The starting design was an antibody Fv against a CARD domain-containing protein from Hyloidea, and it sat across the target's helices, mainly through CDR-H2, CDR-H3 and two VL loops. All structures and binding outcomes here were computed by a model, and none was tested experimentally.

Target sequence: MLSSLYLSVSGCASQEPAKREDQGAAAGDEKHFVDKHRTDLIQRVTLVAPILDDLLQMRLLPCEAYDTVRSINTNQEKMRALYDHVKSWGNKDKDKFLQSLRRHNSPLIRDLEEAKA

Starting design: VH: EVQLVESGGGVVQPGRSLRLSCAASGFTFSDYVMHWVRQAPGKGLEWVAVIRSIVKRKYYADSVKGRFTISRDNSKSTLYLQMNNLRAEDTAVYYCARLYDSLFSDDDDDDDYFDYWGQGTLVTVSS VL: QSVLTQPPSVSAAPGQKVTISCSGSSSNIGAFGVSWYQQLPGTAPKLLIYDNNKRPSGIPDRFSGSKSGTSATLGITGLQTGDEADYYCGTFEAGPSSYVFGGGTKLTVL

Backbone model:
């Protein structure tokens, strides 16, 4: 039962799901950075909670999904669950996710950006 | 016409408590992440705390963690700072500040800045 | 001790120009836009420059900013006695959710 404690922590009001952009219209061979590095990001991102806070504020993550991911015990499983939502996002939304990643996990993002060169 | 007006400062003895308020007007308060920033006499600016608007997640500078509590009442457009167990080093002017955050806008830039500040309220902690 | 380093003071005569430096790291200035704040004596800080080099409405173009690598610079030309103030740089610090300021620079107009 996740009842009273869960309710007292959550400040979520009615949240609309983020709109999705269709990636199918982009004919390029390049994957978005967050898709290209999915495995590394799942394994290595440590500050997940501030990212979830950003995504909720941007309305890219619905309130129910935010609460569900927050309740997961490990960073790796949090990130894996988050990617179930990321896969449906357009490039603009993935850019915002990357901005949040850079804000909260900057050394990792810098490492990944430099390695691809 | 954005205005931020702090109140609740004063002179208190160490170990006592004070509660600061910041009345906001001229914008939709619930849309903004709000901060407290302080400035000790003759010293520089020091970030103190932030509270988000939707989840009301709170973060604090290490110097105040466990003693200060930031909160907000969106229905009253008011930001608060509860300061417990005050110390001499907490003596400062406390500013309420609104953050512009490019992450939550259509801008492609990646920058944050405090676009509006209150006038500040002085807290003096002395014996 | 501030994360961002500024000289404690600078001075110049009216009409001259001055620059104020702000030195940081790859986790702040190197990754995010830099802002500058002017604090006139006895007043609250005021936004002077944002996103490295942009001016809010009402700030004259004799105030300018730039960024290179992990350093930022505020430039002031045509100095006036009313420019005598403390100047702070600020930016986001990578981490859970923090903002960092420089230690401040006192500008004296002689």
């Amino acid at each position: 039962m996740l009842s009273s404690l869960y309710l007292s922590v959550s400040g979520c009001a009615s949240q609309e799901p983020a709109k999705r952009e269709d990636q199918g219209a982009a004919a390029g061979d390049e994957k978005h950075f967050v898709d290209k590095h999915r495995t590394d990001l799942i394994q290595r991102v440590t500050l997940v909670a501030p990212i979830l806070d950003d995504l909720l504020q941007m309305r890219l993550l619905p309130c129910e999904a935010y609460d569900t991911v927050r309740s997961i015990n490990t960073n790796q499983e949090k990130m894996r669950a988050l990617y179930d939502h990321v896969k449906s996002w357009g490039n603009k939304d993935k850019d915002k996710f990357l901005q949040s990643l850079r804000r909260h996990n900057s050394p990792l993002i810098r490492d990944l950006e430099e390695a691809k060169a | 016409e954005v205005q931020l007006v702090e109140s609740g400062g004063g002179v208190v003895q160490p170990g006592r408590s004070l509660r600061l308020s910041c009345a906001a007007s001229g914008f939709t308060f619930s849309d903004y992440v709000m901060h407290w920033v302080r400035q000790a006499p003759g010293k520089g600016l020091e970030w103190v705390a932030v509270i988000r608007s939707i989840v009301k997640r709170k973060y604090y500078a290490d110097s105040v963690k466990g003693r200060f509590t930031i909160s907000r009442d969106n229905s009253k457009s008011t930001l608060y700072l509860q300061m417990n167990n005050l110390r001499a080093e907490d003596t400062a002017v406390y500013y309420c500040a609104r953050l512009y955050d490019s992450l939550f806008s259509d801008d492609d830039d990646d920058d944050d800045y405090f676009d509006y500040w209150g006038q500040g309220t002085l807290v003096t902690v002395s014996s | 001790q501030s994360v961002l380093t500024q000289p404690p003071s600078v001075s110049a005569a009216p009409g001259q120009k001055v620059t104020i430096s702000c030195s940081g790291s790859s986790s702040n200035i190197g990754a995010f836009g830099v802002s500058w704040y002017q604090q006139l004596p006895g007043t609250a800080p005021k936004l002077l420059i944002y996103d490295n080099n942009k001016r809010p409405s009402g700030i004259p173009d004799r105030f300018s900013g730039s960024k290179s690598g992990t350093s930022a610079t505020l430039g002031i030309t045509g100095l006036q006695t009313g420019d005598e103030a403390d100047y702070y740089c600020g930016t986001f610090e990578a981490g859970p959710s923090s903002y960092v300021f420089g230690g401040g620079t006192k500008l004296t107009v002689l």

Numbering runs sequentially along each chain. Binder residues carry VH or VL, and unprefixed residues are the target's. VH R52 and VH R57 formed salt bridges with D54 and D53, while VH I54, VH V55, VH L103 and VH F104 covered the surface around L56, Q57 and M58. Several CDR-H3 aspartates paired with R103, which also lay against VL F32 and VL F92. Each mutant was made from, and compared with, the incumbent, the best design so far.

VH I54T + VH R57H + VL S27G sharply decreased predicted affinity and left no reliable pose. VH I54 had rested on Q15, L56 and Q57, and threonine offers less nonpolar surface. Histidine, shorter and mostly neutral, probably could not keep the bridge from VH R57 to D53. VL S27 had no steady contact.

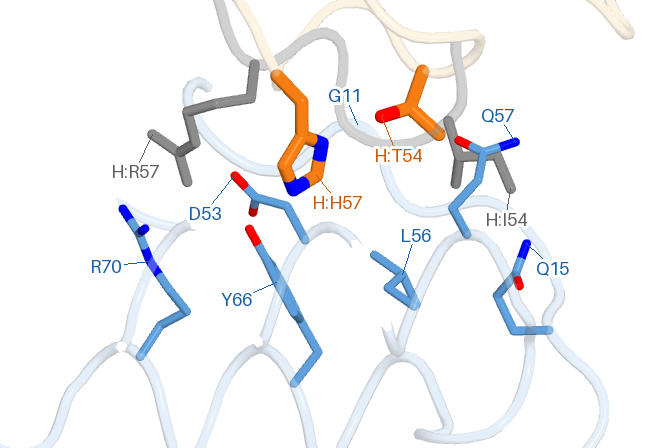
VH R57H and VH I54T overlaid on the earlier pose near D53, L56 and Q57, with old side chains gray, new ones orange and target residues blue. The close-ups each come from a single predicted structure, whose polar contacts are dashed; the discussion ignores those that don't recur across predictions.

With VH D31T + VL F32E + VL F92P, the modelled interaction became much weaker and its geometry uncertain. VH D31 had only grazed Q57, but both phenylalanines had lain against R103. Losing two rings that can stack on arginine may have outweighed any attraction from the new glutamate.

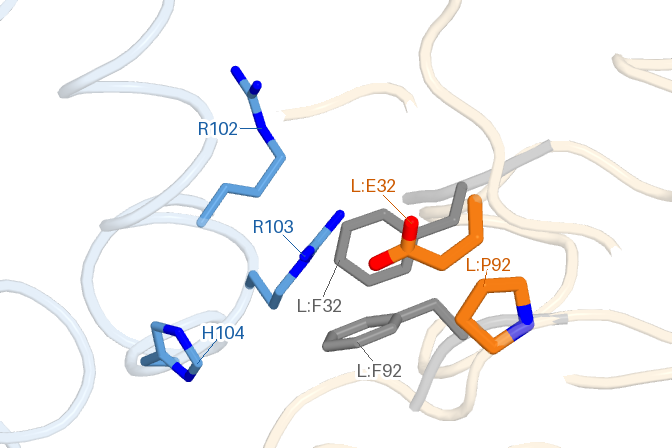
VL F32E and VL F92P beside R102, R103 and H104.

VH R52Q + VH K56Y left predicted affinity about level, and the incumbent stayed. Glutamine replaced the salt bridge to D54 with a hydrogen bond, suggesting that a neutral donor sufficed. Neither residue at VH 56 held a steady contact.

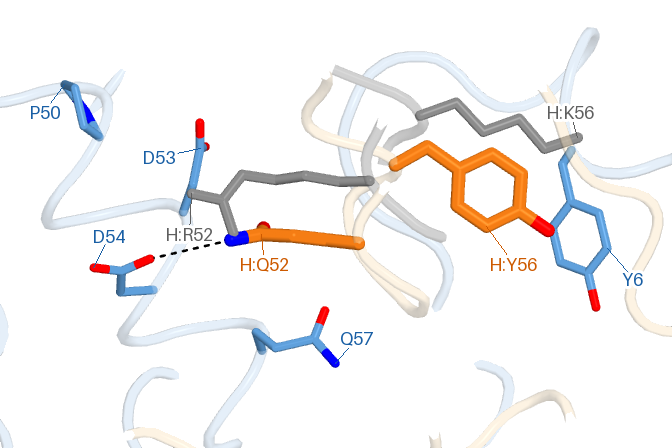
VH R52Q and VH K56Y with P50, D53, D54 and Q57.

VH S53N + VH F104A was computed to be roughly neutral and was not kept. Asparagine preserved the hydrogen bond to Q57. Alanine gave up the ring's packing on D54, Q57 and M58, so either that packing mattered little or new contacts, from VL A94 to R103 and VL S97 to H104, compensated.

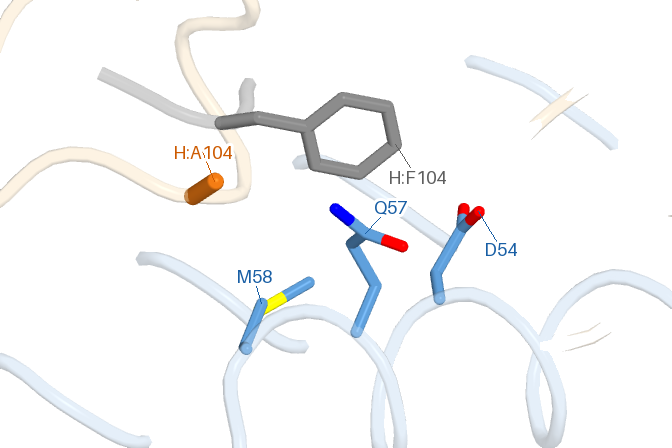
VH F104A beside D54, Q57 and M58.

VH R52Q + VH K56Y + VH L99I + VL G95N increased predicted affinity and became the incumbent. The first two replacements had been neutral together, which pointed to the other two or to the combination, though neither VH I99 nor VL N95 steadily touched the target. The backbone hydrogen bonds from VL G95 to R103 and H104 disappeared, and VL S97 bonded to those residues instead. VH Q52 again bonded to D54.

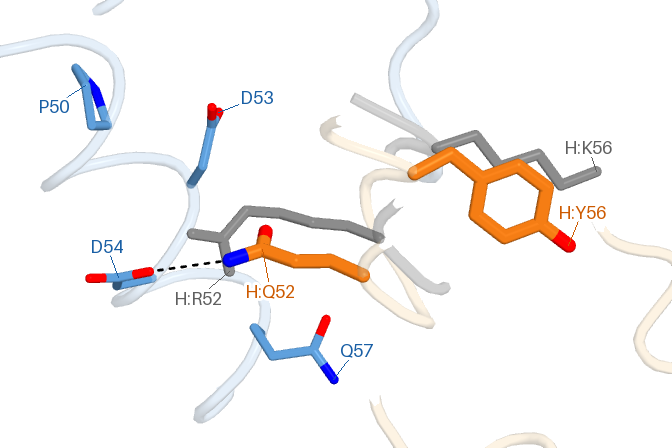
VH R52Q and VH K56Y near D53, D54 and Q57.

The modelled interaction strengthened with VH S105A + VL G33D + VL P56Q, and all three were carried forward. VH 105 lost its backbone hydrogen bond to K96, and none of the new residues made a steady contact. The pose shifted, however: VH D31 gained a salt bridge with R59, and VH V33 and VH Q52 settled against Q57 as VH I54 left it. The benefit may have come from this reseating.

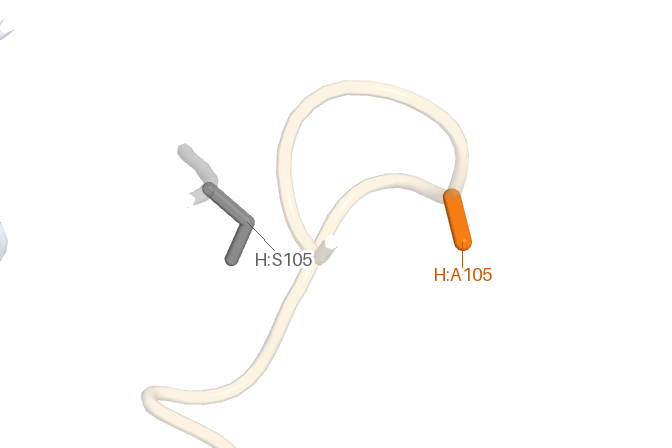
VH S105A, with the old binder overlaid on the new pose and no target residue near enough to draw.

VH Y56F + VH D111I + VL F32L was computed to be strongly unfavorable, with no trustworthy pose. Of the replaced residues, only VL F32 had held steady contacts, against Q99, R102 and R103. Leucine is nonpolar but lacks an aromatic face for arginine, a plausible cause, although removing a charge from CDR-H3 could also have mattered.

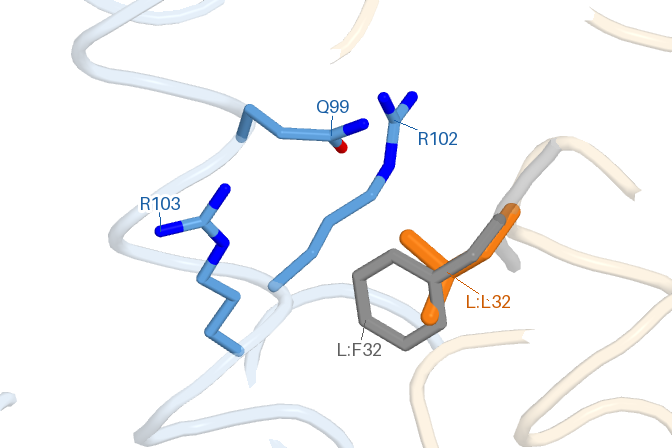
VL F32L overlaid on the earlier pose beside Q99, R102 and R103.

Predicted affinity fell steeply for VH I54V + VH R57W + VL S26T, which could not be placed with confidence. Valine shortened the side chain lying on Q15 and L56. Tryptophan might still have covered P50, but could not replace arginine's charge at D53. VL S26 had merely brushed R110.

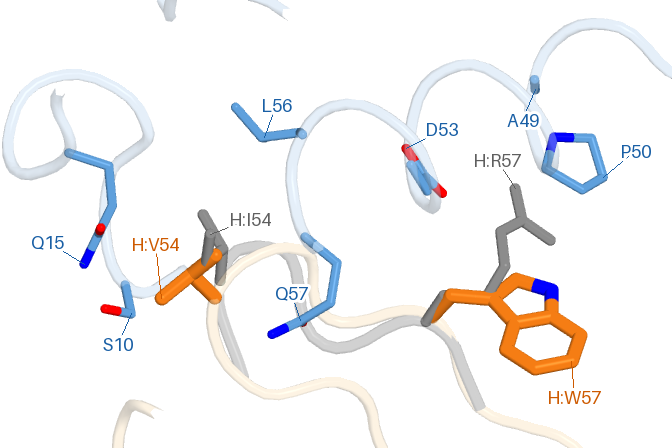
VH R57W and VH I54V overlaid on the earlier pose near Q15, P50, D53 and L56.

VH D101E + VH L103E + VL S26N + VL S97G greatly weakened the modelled interaction and left the pose unresolved. Glutamate lengthened the acid that had bridged to R59 from VH 101. At VH 103, it put a charge where leucine had packed against A18 and R59. Glycine removed the VL S97 hydroxyl that had bonded to R103 and H104. Any of these could have contributed.

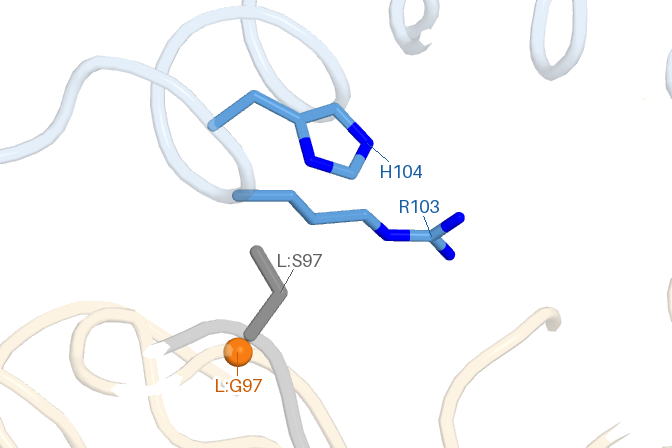
VL S97G overlaid on the earlier pose beside R103 and H104.

For VH R57N + VH D107E + VL A94Y + VL S97R, predicted affinity dropped far below the incumbent's, and no dependable pose emerged. Asparagine could not form the D53 salt bridge. The two VL replacements added bulk, and one a positive charge, near R103, possibly causing crowding and repulsion. VH D107 had only skimmed R20 and K96.

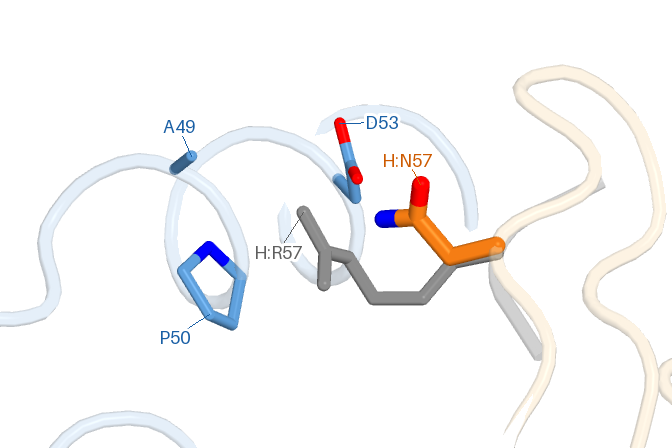
VH R57N overlaid on the earlier pose near A49, P50 and D53.

VH I54A + VH R57I + VL F32L + VL S97G proved highly unfavorable in the calculation, with no settled pose. It trimmed the side chain on L56, removed the charge facing D53, and took a ring and a hydroxyl away from R103. Both ends of the interface probably suffered.

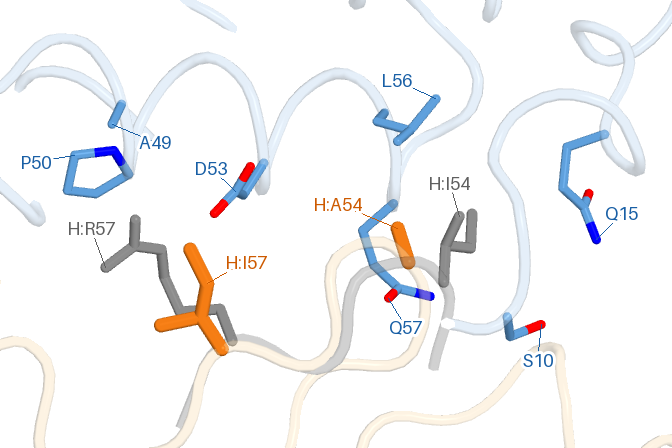
VH R57I and VH I54A overlaid on the earlier pose near Q15, P50, D53 and L56.

VH Q52R + VL F92W + VL Y99W made the modelled interaction far weaker and the placement unreliable. Arginine had been accommodated at VH 52 originally, but may have fitted poorly in the shifted pose, where glutamine touched both D54 and Q57. Alternatively, the larger tryptophans may have disturbed CDR-L3, where VL F92 had met R103 and VL Y99 had no steady target contact.

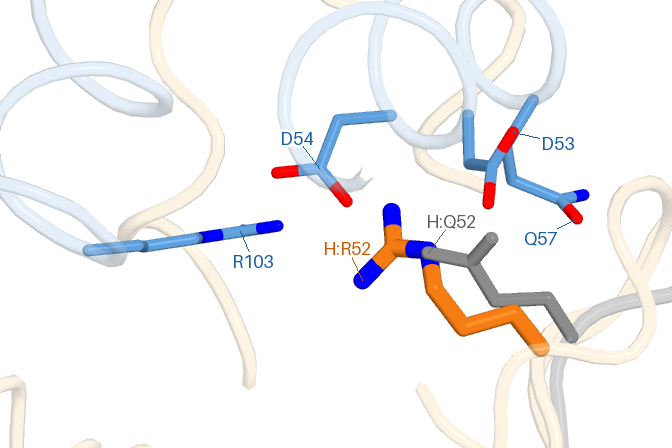
VH Q52R overlaid on the earlier pose near D53, D54 and Q57.

A large decrease in predicted affinity followed VH D31N + VH V33P + VH Y56N + VL S97T, again without a credible pose. Asparagine removed the charge that VH D31 had offered R59, and proline could have distorted the backbone where VH V33 met Q57. Threonine retained a hydroxyl at VL 97, near R103 and H104.

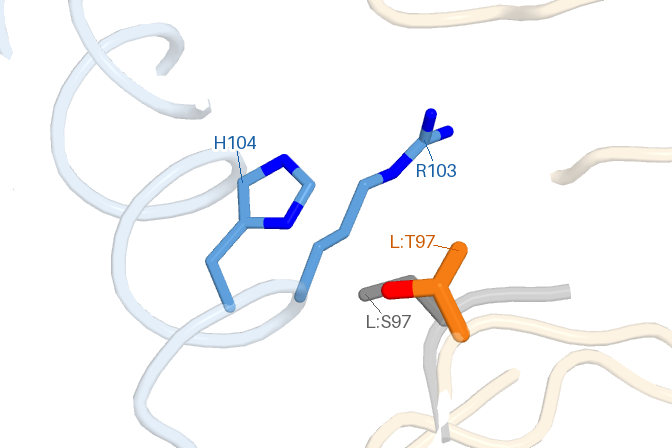
VL S97T beside R103 and H104.

VH Y113K + VL S97T greatly increased predicted affinity and replaced the incumbent. Neither residue at VH 113 steadily touched the target, and threonine only grazed R103 and H104, losing serine's hydrogen bonds, so their own contacts did not explain the gain. CDR-H3 rearranged its contacts: VH D101 took over the R103 salt bridge from VH D112, and VH L103 moved from R59 to D54. The lysine may have helped organize this very acidic loop, but neither replacement was tested alone.

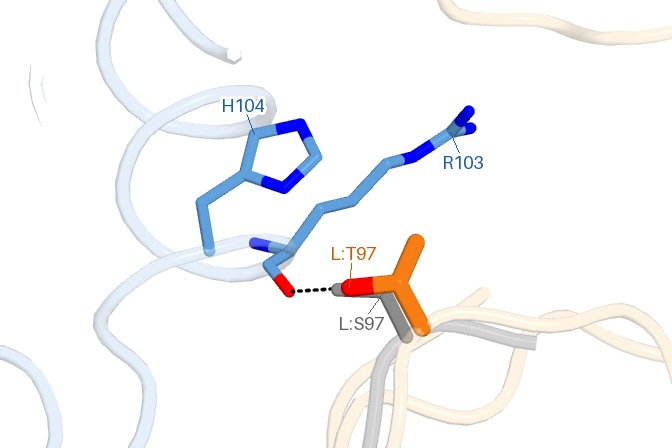
VL S97T with target residues R103 and H104.

This mutant was the best overall, with a confidently modelled interface and far higher predicted affinity than the start. It carried VH R52Q + K56Y + L99I + S105A + Y113K and VL G33D + P56Q + G95N + S97T.

Final design: VH: EVQLVESGGGVVQPGRSLRLSCAASGFTFSDYVMHWVRQAPGKGLEWVAVIQSIVYRKYYADSVKGRFTISRDNSKSTLYLQMNNLRAEDTAVYYCARIYDSLFADDDDDDDKFDYWGQGTLVTVSS VL: QSVLTQPPSVSAAPGQKVTISCSGSSSNIGAFDVSWYQQLPGTAPKLLIYDNNKRQSGIPDRFSGSKSGTSATLGITGLQTGDEADYYCGTFEANPTSYVFGGGTKLTVL

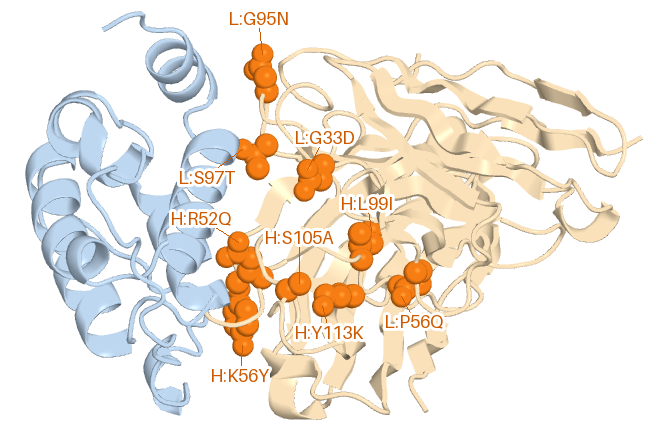
The final complex, with the target pale blue, the binder pale orange and side chains that differ from the start as orange spheres.

Because replacements always came in groups, the preferences at individual positions remained inferences. The predictions favored charges matched to the target: arginine at VH 57 for D53, and aspartates at VH 31 and VH 101 for R59 and R103. They favored nonpolar side chains at VH 54 and VH 55 over L56, leucine at VH 103 amid M58, K96 and Q99, and phenylalanines at VL 32 and VL 92 against R103. Neutral hydrogen-bonding residues at VH 52 and VH 53 suited D54 and Q57, while CDR-H3 held K96 through its backbone. The changes to avoid were those shared by the mutants with the weakest predicted binding, chiefly removing the VH R57 charge, shrinking VH I54, losing the VL F32 ring or replacing VL F92.